A nanobody against a Burkholderiaceae DUF190 domain-containing protein

The starting design is a nanobody (VHH) that lies against a mostly helical surface of its target, a DUF190 domain-containing protein from Burkholderiaceae. All structures and binding effects described here are predicted by computation, not measured.

Target sequence: MKGSQLTLFAANQSHRTSRMTVVEWILDKTKEAGIEGATVIEVSESIDAHGKYHAARFFELVDQPVVVTVAAEDARIDALLDSLRHGGVELFYTRCRIEYEVLGAGVRDGGE

Starting design: EVQLVESGGGLVQAGGSLRLSCVASGIIIEDNSLAWYRQPPGNERDWVATIGEEVTVNADSVKGRFTVSRDNAKNTLYLQMNSLEPEDTATYYCWDRDDKIWGQGTLVTVSS

Here is the predicted structure of the unmutated complex.
């Protein structure tokens, strides 16, 4: 399959208008766009696109840096970006064209 | 030089239907990612639907009621709106993602 990989860089803080964390909100919008899979990667430290430092240090109250990555056809990636556009959160992202597939799909059904 | 012109808005009773048109010039809509947005009175613009080359994706709020299509010979994007509700009252805009161009909008008012 041809499409794109989208990688969103966020701090896992409260998202005001949705009453979710930003990560939860991104995952909700991913589902709305019909994207079936998303990977959340928690990171220990980061410097974001504005030079702001983020770290998962000391217990709570630290905006934990996270990366959310999805792979889907371009129309669904476009829809995800559209749905996030007016959510009141600035998100740095990267997007690259990919070929992607699920290895072993259809083997359970006799391989056809 | 890219220009998008929406039309087809008007007053309709709840449960009714309308078809909106977005006529494009300066681009070939078949080759572009386009979307419909709407702005309810006193609110932010909100995503409605995205159309790519082979796939359309609708926001959950309009899924099953709205259909996006295109007529490549007329270089026109359509939004067929069925089972309209008062909450669908908004100015509807078409959006060209690649050129970052909005149309001027067409007003839809759904009365109870």
């Amino acid at each position: 399959m041809k499409g794109s990989q989208l990688t969103l860089f966020a701090a896992n803080q409260s998202h005001r208008t949705s009453r979710m964390t930003v990560v939860e909100w991104i995952l909700d919008k991913t589902k709305e766009a019909g994207i079936e899979g998303a990977t959340v990667i928690e990171v220990s430290e980061s410097i974001d696109a504005h030079g702001k430092y983020h770290a998962a240090r000391f217990f709570e109250l630290v905006d934990q840096p996270v990366v959310v990555t999805v792979a889907a056809e371009d129309a669904r990636i476009d829809a995800l970006l559209d749905s996030l556009r007016h959510g009141g959160v600035e998100l740095f992202y990267t997007r690259c064209r990919i070929e992607y597939e699920v290895l072993g799909a259809g083997v359970r059904d006799g391989g056809e | 030089e890219v220009q998008l012109v929406e039309s087809g808005g008007g007053l309709v009773q709840a449960g009714g239907s309308l078809r909106l048109s977005c006529v494009a010039s300066g681009i070939i809509i078949e080759d572009n990612s386009l979307a419909w947005y709407r702005q309810p009175p006193g609110n932010e613009r909100d995503w409605v639907a995205t159309i790519g080359e082979e796939v359309t994706v609708n926001a959950d709020s309009v899924k099953g009621r709205f259909t996006v299509s295109r007529d490549n010979a007329k270089n026109t994007l359509y939004l067929q709106m069925n089972s309209l509700e008062p909450e669908d009252t908004a100015t509807y805009y078409c959006w060209d993602r690649d050129d970052k161009i909005w149309g001027q909008g067409t007003l839809v008012t759904v009365s109870s």

Residues are numbered sequentially along each chain, not by an antibody scheme. The binder gathers polar side chains around two aspartates on a target helix, D78 and D82. Its S33 hydrogen-bonds to D78, its Y37 and T50 hydrogen-bond to D82, and its R97 forms salt bridges with both. Around them, binder W47 rests against target E32, A79, D82 and S83, binder V55 covers target A75, binder V57 meets target A33, R76 and A79, and binder W95 lies against target R85.

Round 1. N58R in CDR2 and R97Y in CDR3 are made together, and the modelled interface deteriorates sharply. Binder N58 only grazes target E32, whereas R97 pairs with both central aspartates. The variant cannot be placed reliably on the target. Loss of the charge at position 97 is the likelier cause, though the substitutions are not separated.

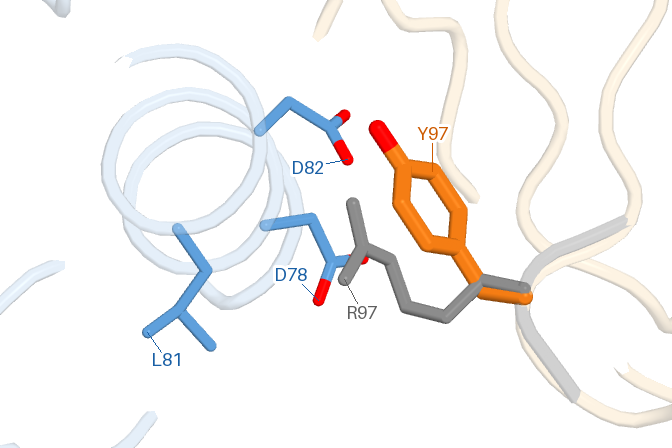
R97Y is laid onto the earlier pose, with the old side chain in gray, the new one in orange and target D78, L81 and D82 in blue. Only one of the repeated predictions is pictured each time, with dashes for its possible hydrogen bonds; the text goes by what most predictions agree on, which may be fewer bonds.

Round 2. E53R, a charge reversal in CDR2, is strongly disfavored by the calculation. The glutamate has no lasting contact with the target, yet the arginine variant has no dependable binding mode. The contacts do not explain this result.

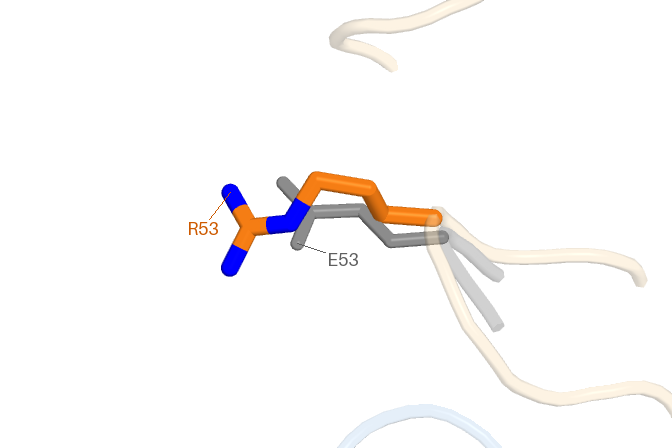
E53R is laid onto the earlier pose, with no target residue near enough to draw.

Round 3. With T50I in CDR2, the modelled interface deteriorates greatly. The threonine fits against target D78 and A79 and hydrogen-bonds to D82. Isoleucine is larger and has no hydroxyl, and either difference could explain why no convincing complex emerges.

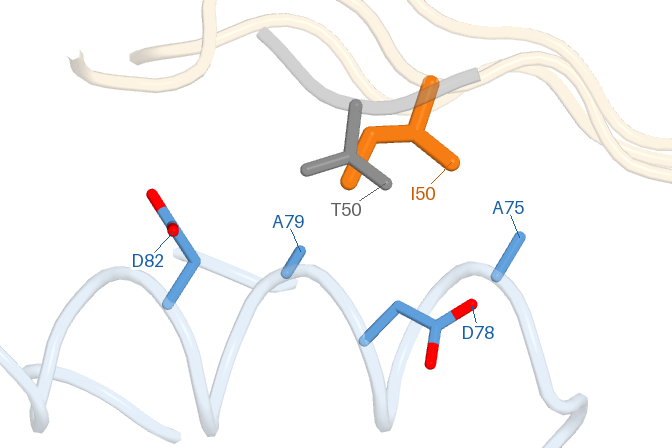
T50I is shown with target A75, D78, A79 and D82.

Round 4. The CDR2 substitution V55N is disfavored by the calculation. Asparagine gains a hydrogen bond to E73, in a target loop, but gives up valine's packing against target A75. Binder Y37 also loses contact with target H86. The new polar bond apparently does not repay the lost packing.

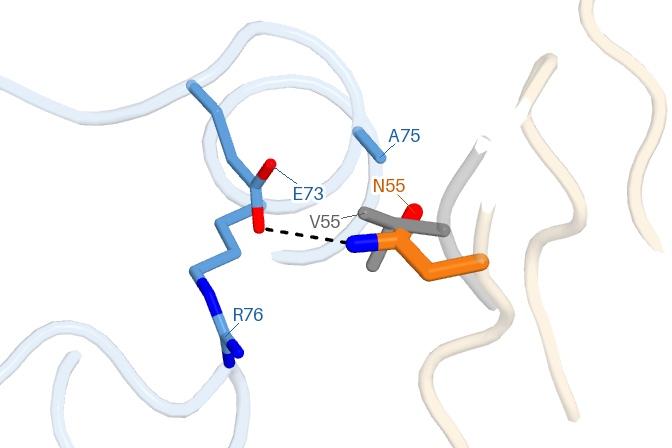
V55N is shown with target E73, A75 and R76.

Round 5. T50V is heavily disfavored by the calculation. Valine has nearly the shape of threonine, with a methyl in place of the hydroxyl that bonds to target D82, yet the variant finds no well-defined position. Shape alone therefore seems insufficient beside this carboxylate, and the starting sequence remains the working design.

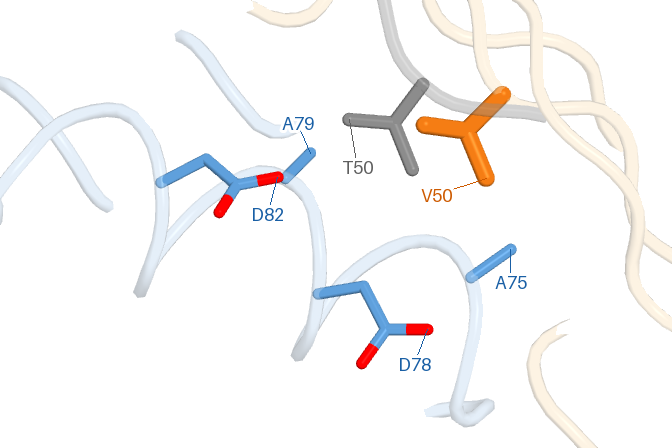
T50V is shown with target A75, D78, A79 and D82.

Round 6. G52Y places an aromatic ring in CDR2, and the modelled interface improves. Glycine scarcely reaches target A75, whereas tyrosine lies against both D74 and A75 at the start of the helix. Elsewhere, binder R45 gains packing against target H86, and binder W102 against target R85. The ring probably helps by covering surface that glycine leaves bare. G52Y enters the working design.

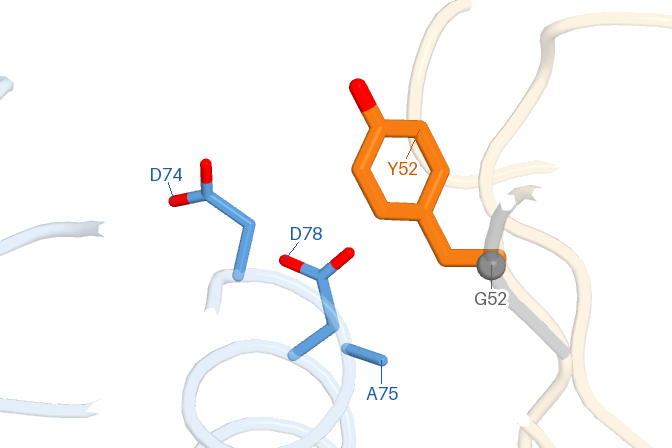
G52Y is shown with target D74, A75 and D78.

Round 7. D98R in CDR3 leaves the modelled interface essentially unchanged. Neither side chain engages the target consistently, which may be why a charge reversal is tolerated right beside binder R97. The substitution is not kept.

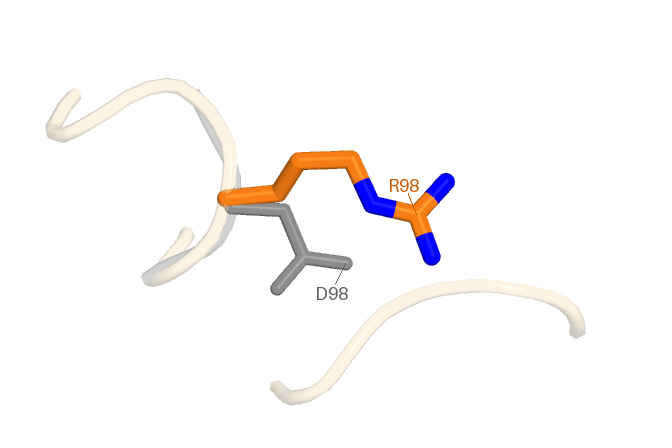
D98R is shown, with no target residue near enough to draw.

Round 8. When A35H in CDR1 is combined with Y52H, the modelled interface deteriorates. Binder A35 hardly meets target D82, while H35 hydrogen-bonds to it and packs against both aspartates. Binder H52 retains the contacts with target D74 and A75 and adds a hydrogen bond to D78, and binder W47 gains one to D82.

Against these gains, binder Y37 loses its bond to the backbone of target D82, binder T50 its packing on target D78, and binder W102 its contact with target R85. The histidines may disturb an already well-filled site, but neither can be blamed alone.

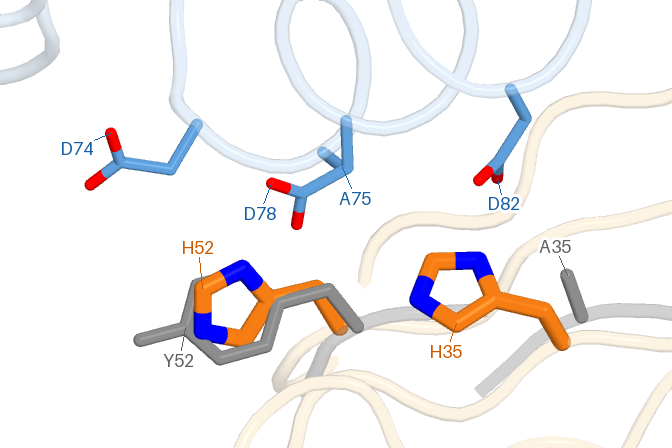
Y52H and A35H are shown with target D74, A75, D78 and D82.

Round 9. The CDR2 pair V55T and N58Y is favored by the calculation. In the working design, V55 packs against target E73 and A75. Threonine hydrogen-bonds to E73, as asparagine does, but its valine-like branching lets it stay against A75 too. Binder Y58, like N58, only brushes target E32.

Binder Y37 loses a hydrogen bond to target D82, though not the one to its backbone, and both Y37 and W102 of the binder leave target R85. The contacts suggest that T55 supplies the gain, but the round does not isolate it. Both substitutions join the working design.

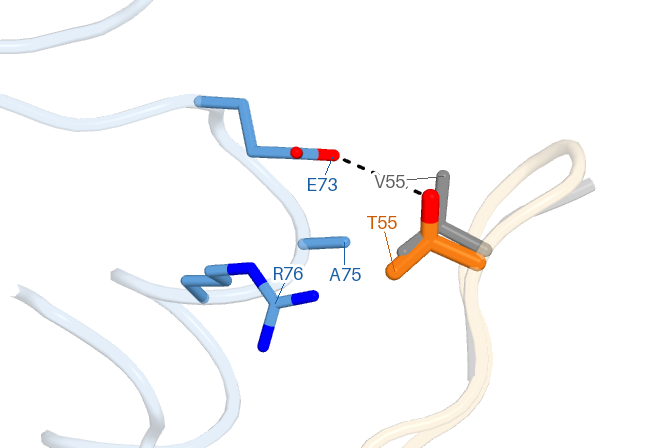
V55T is shown with target E73, A75 and R76.

Round 10. T50H makes the modelled interface deteriorate severely. Histidine still bonds to target D82 and touches A79, but the packing on D78 goes and the binder shifts. Binder Y52 now reaches target E73, and binder Y37 exchanges its bond to the D82 backbone for one to the side chain while leaving target H86. Binder S33 loses its bond to target D78. A hydrogen bond from position 50 seems not to suffice when a bulky ring delivers it.

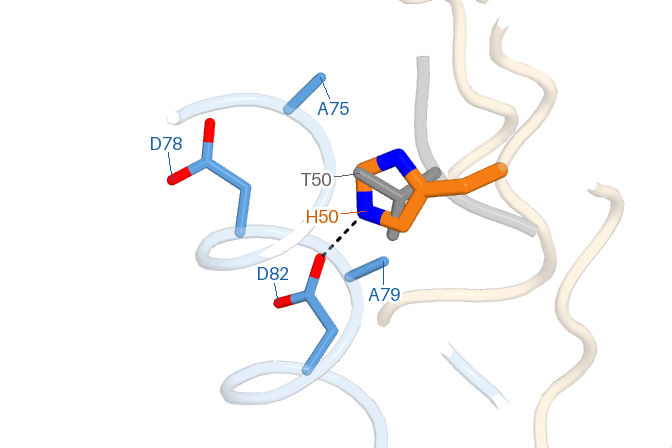
T50H is shown with target A75, D78, A79 and D82.

Round 11. The calculation strongly disfavors R97H. Besides its salt bridges, the arginine bonds to the backbone of target D78 and packs against D78 and L81, despite the nearby positive charge of target R95. Histidine is shorter and mostly neutral, so it presumably cannot span the aspartates, and the binder's placement becomes uncertain.

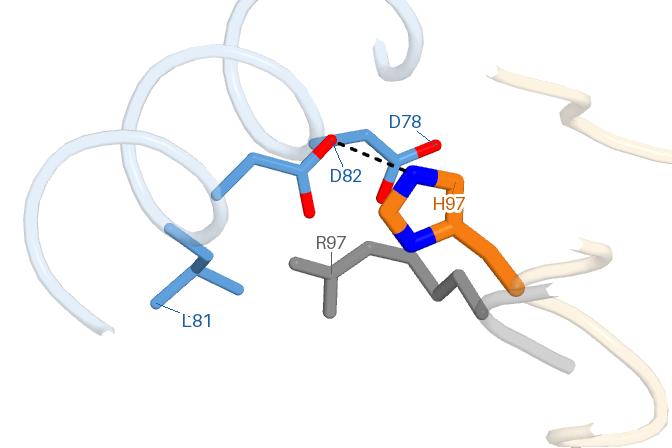
R97H is shown with target D78, L81 and D82.

Round 12. After Y52R, the modelled interface is about as good as before. Arginine preserves the packing against target D74 and A75 and adds a salt bridge to D78, while binder W95 gains contact with target D82. The new charge also lies near target R95, and repulsion may cancel the benefit. The working design keeps Y52.

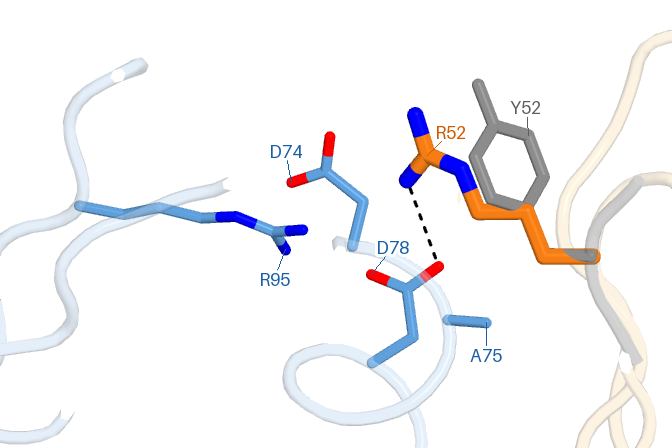
Y52R is shown with target D74, A75, D78 and R95.

Round 13. T50V and Y58R together are strongly disfavored by the calculation. The hydroxyl that bonds to target D82 is removed, along with a tyrosine that merely skims target E32, and no reliable complex results. T50V alone has this effect in round 5, so it probably suffices here, and little is learned about position 58.

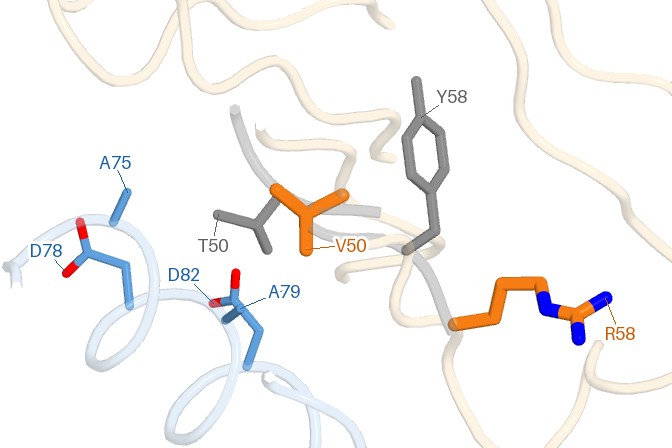
The T50V and Y58R variant is shown with target A75, D78, A79 and D82.

Round 14. T50S is paired with Y52I, and the modelled interface deteriorates steeply. Serine has a hydroxyl but holds none of threonine's contacts. The binder shifts, and its I52 leaves target D74 to lie against A75 and R76. Binder I52, E53 and T55 all make polar contacts with target R76, although E53 also nears the like charge of target E73.

At the centre, binder S33 loses its bond to target D78, and binder Y37 its backbone bond and packing at target D82. Threonine's methyl may help seat its hydroxyl, but Y52I could also drive the shift.

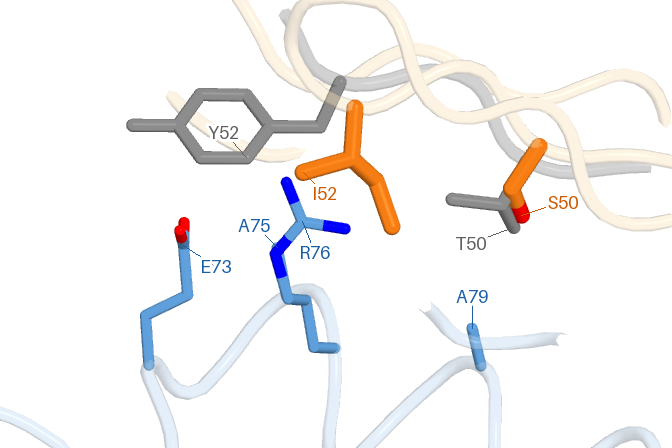
Y52I and T50S are shown with target E73, A75, R76 and A79, with the old binder laid onto the new pose.

Round 15. T50D is disfavored by a wide margin in the calculation. A carboxylate replaces the neutral hydrogen-bond donor beside target D78 and D82. Repulsion among the acids is a likely reason that the variant has no settled binding mode.

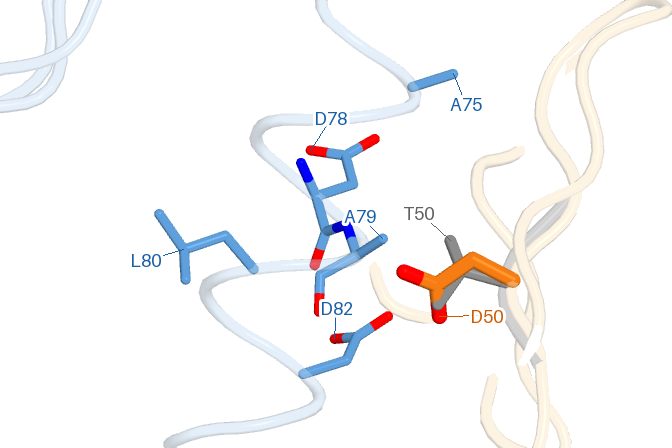
T50D is laid onto the earlier pose, with target A75, D78, A79, L80 and D82.

Round 16. With R97L, the modelled interface deteriorates drastically. Leucine could in principle replace some of arginine's packing against target L81, but its side chain offers the aspartates neither charge nor hydrogen bonds. No trustworthy arrangement is found, suggesting that nonpolar bulk is not enough.

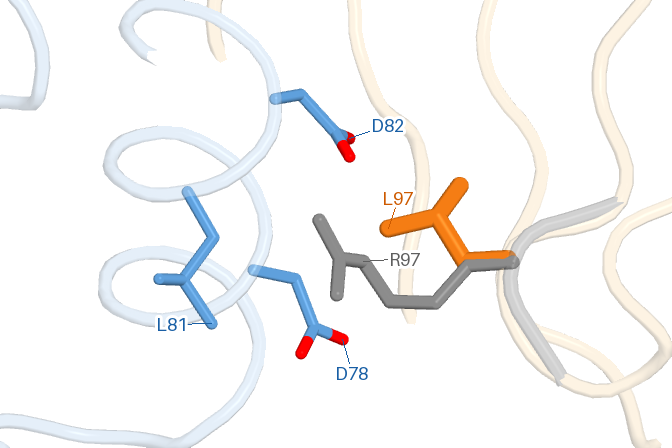
R97L is laid onto the earlier pose, with target D78, L81 and D82.

Round 17. R97V is also strongly disfavored by the calculation. Valine lacks both the reach and the charge with which arginine engages target D78 and D82, and the binder's position is again unresolved. As with the other replacements here, the lost salt bridges are the probable cause.

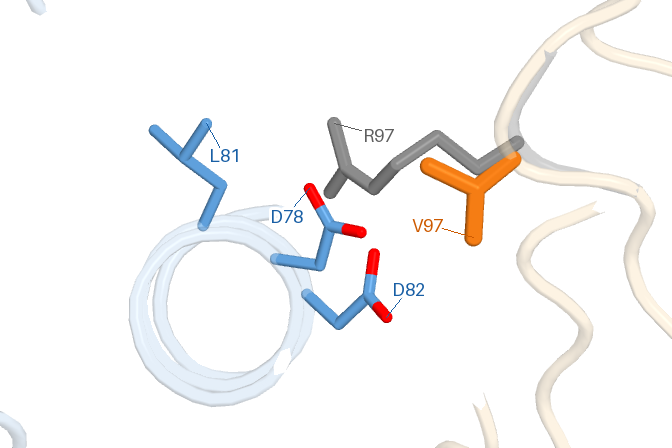
R97V is laid onto the earlier pose, with target D78, L81 and D82.

The best design overall is the working design from round 9, carrying G52Y, V55T and N58Y. Its interface is predicted with confidence and is greatly favored over that of the starting design.

Final design: EVQLVESGGGLVQAGGSLRLSCVASGIIIEDNSLAWYRQPPGNERDWVATIYEETTVYADSVKGRFTVSRDNAKNTLYLQMNSLEPEDTATYYCWDRDDKIWGQGTLVTVSS

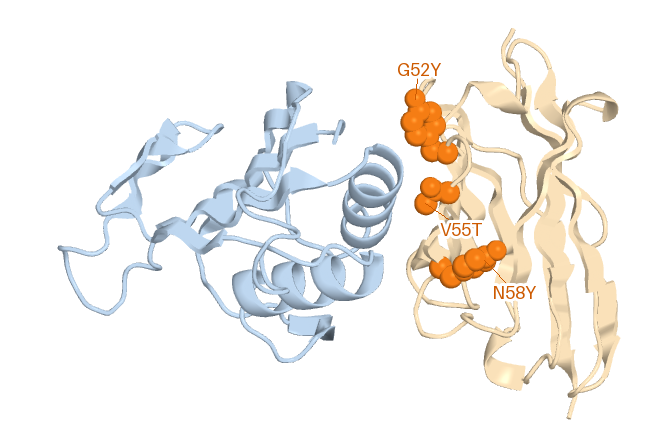
The whole final complex is shown with the target in pale blue, the binder in pale orange and the side chains from G52Y, V55T and N58Y as orange spheres.

Against this target, the predictions favor a binder built around target D78 and D82. They call for arginine at binder position 97, long and positive enough to engage both acids, and threonine at position 50, which combines a hydroxyl with compact packing. Binder S33, Y37, W47, V57 and W95 supply the surrounding contacts, though none is varied here.

At the edge of the site, the predictions favor covering target D74 and A75 from binder position 52, where tyrosine and arginine do about equally well. Binder position 55 appears to suit a small branched residue that stays against target A75. Threonine also bonds to target E73 and is favored in company with binder Y58.

The changes to avoid, by these predictions, are removing the charge of binder R97, placing a nonpolar, bulky or acidic residue at position 50, and introducing arginine at position 53. New hydrogen bonds tend to be disfavored when they come with weaker packing on the target's A75 or displace the binder from the central aspartates.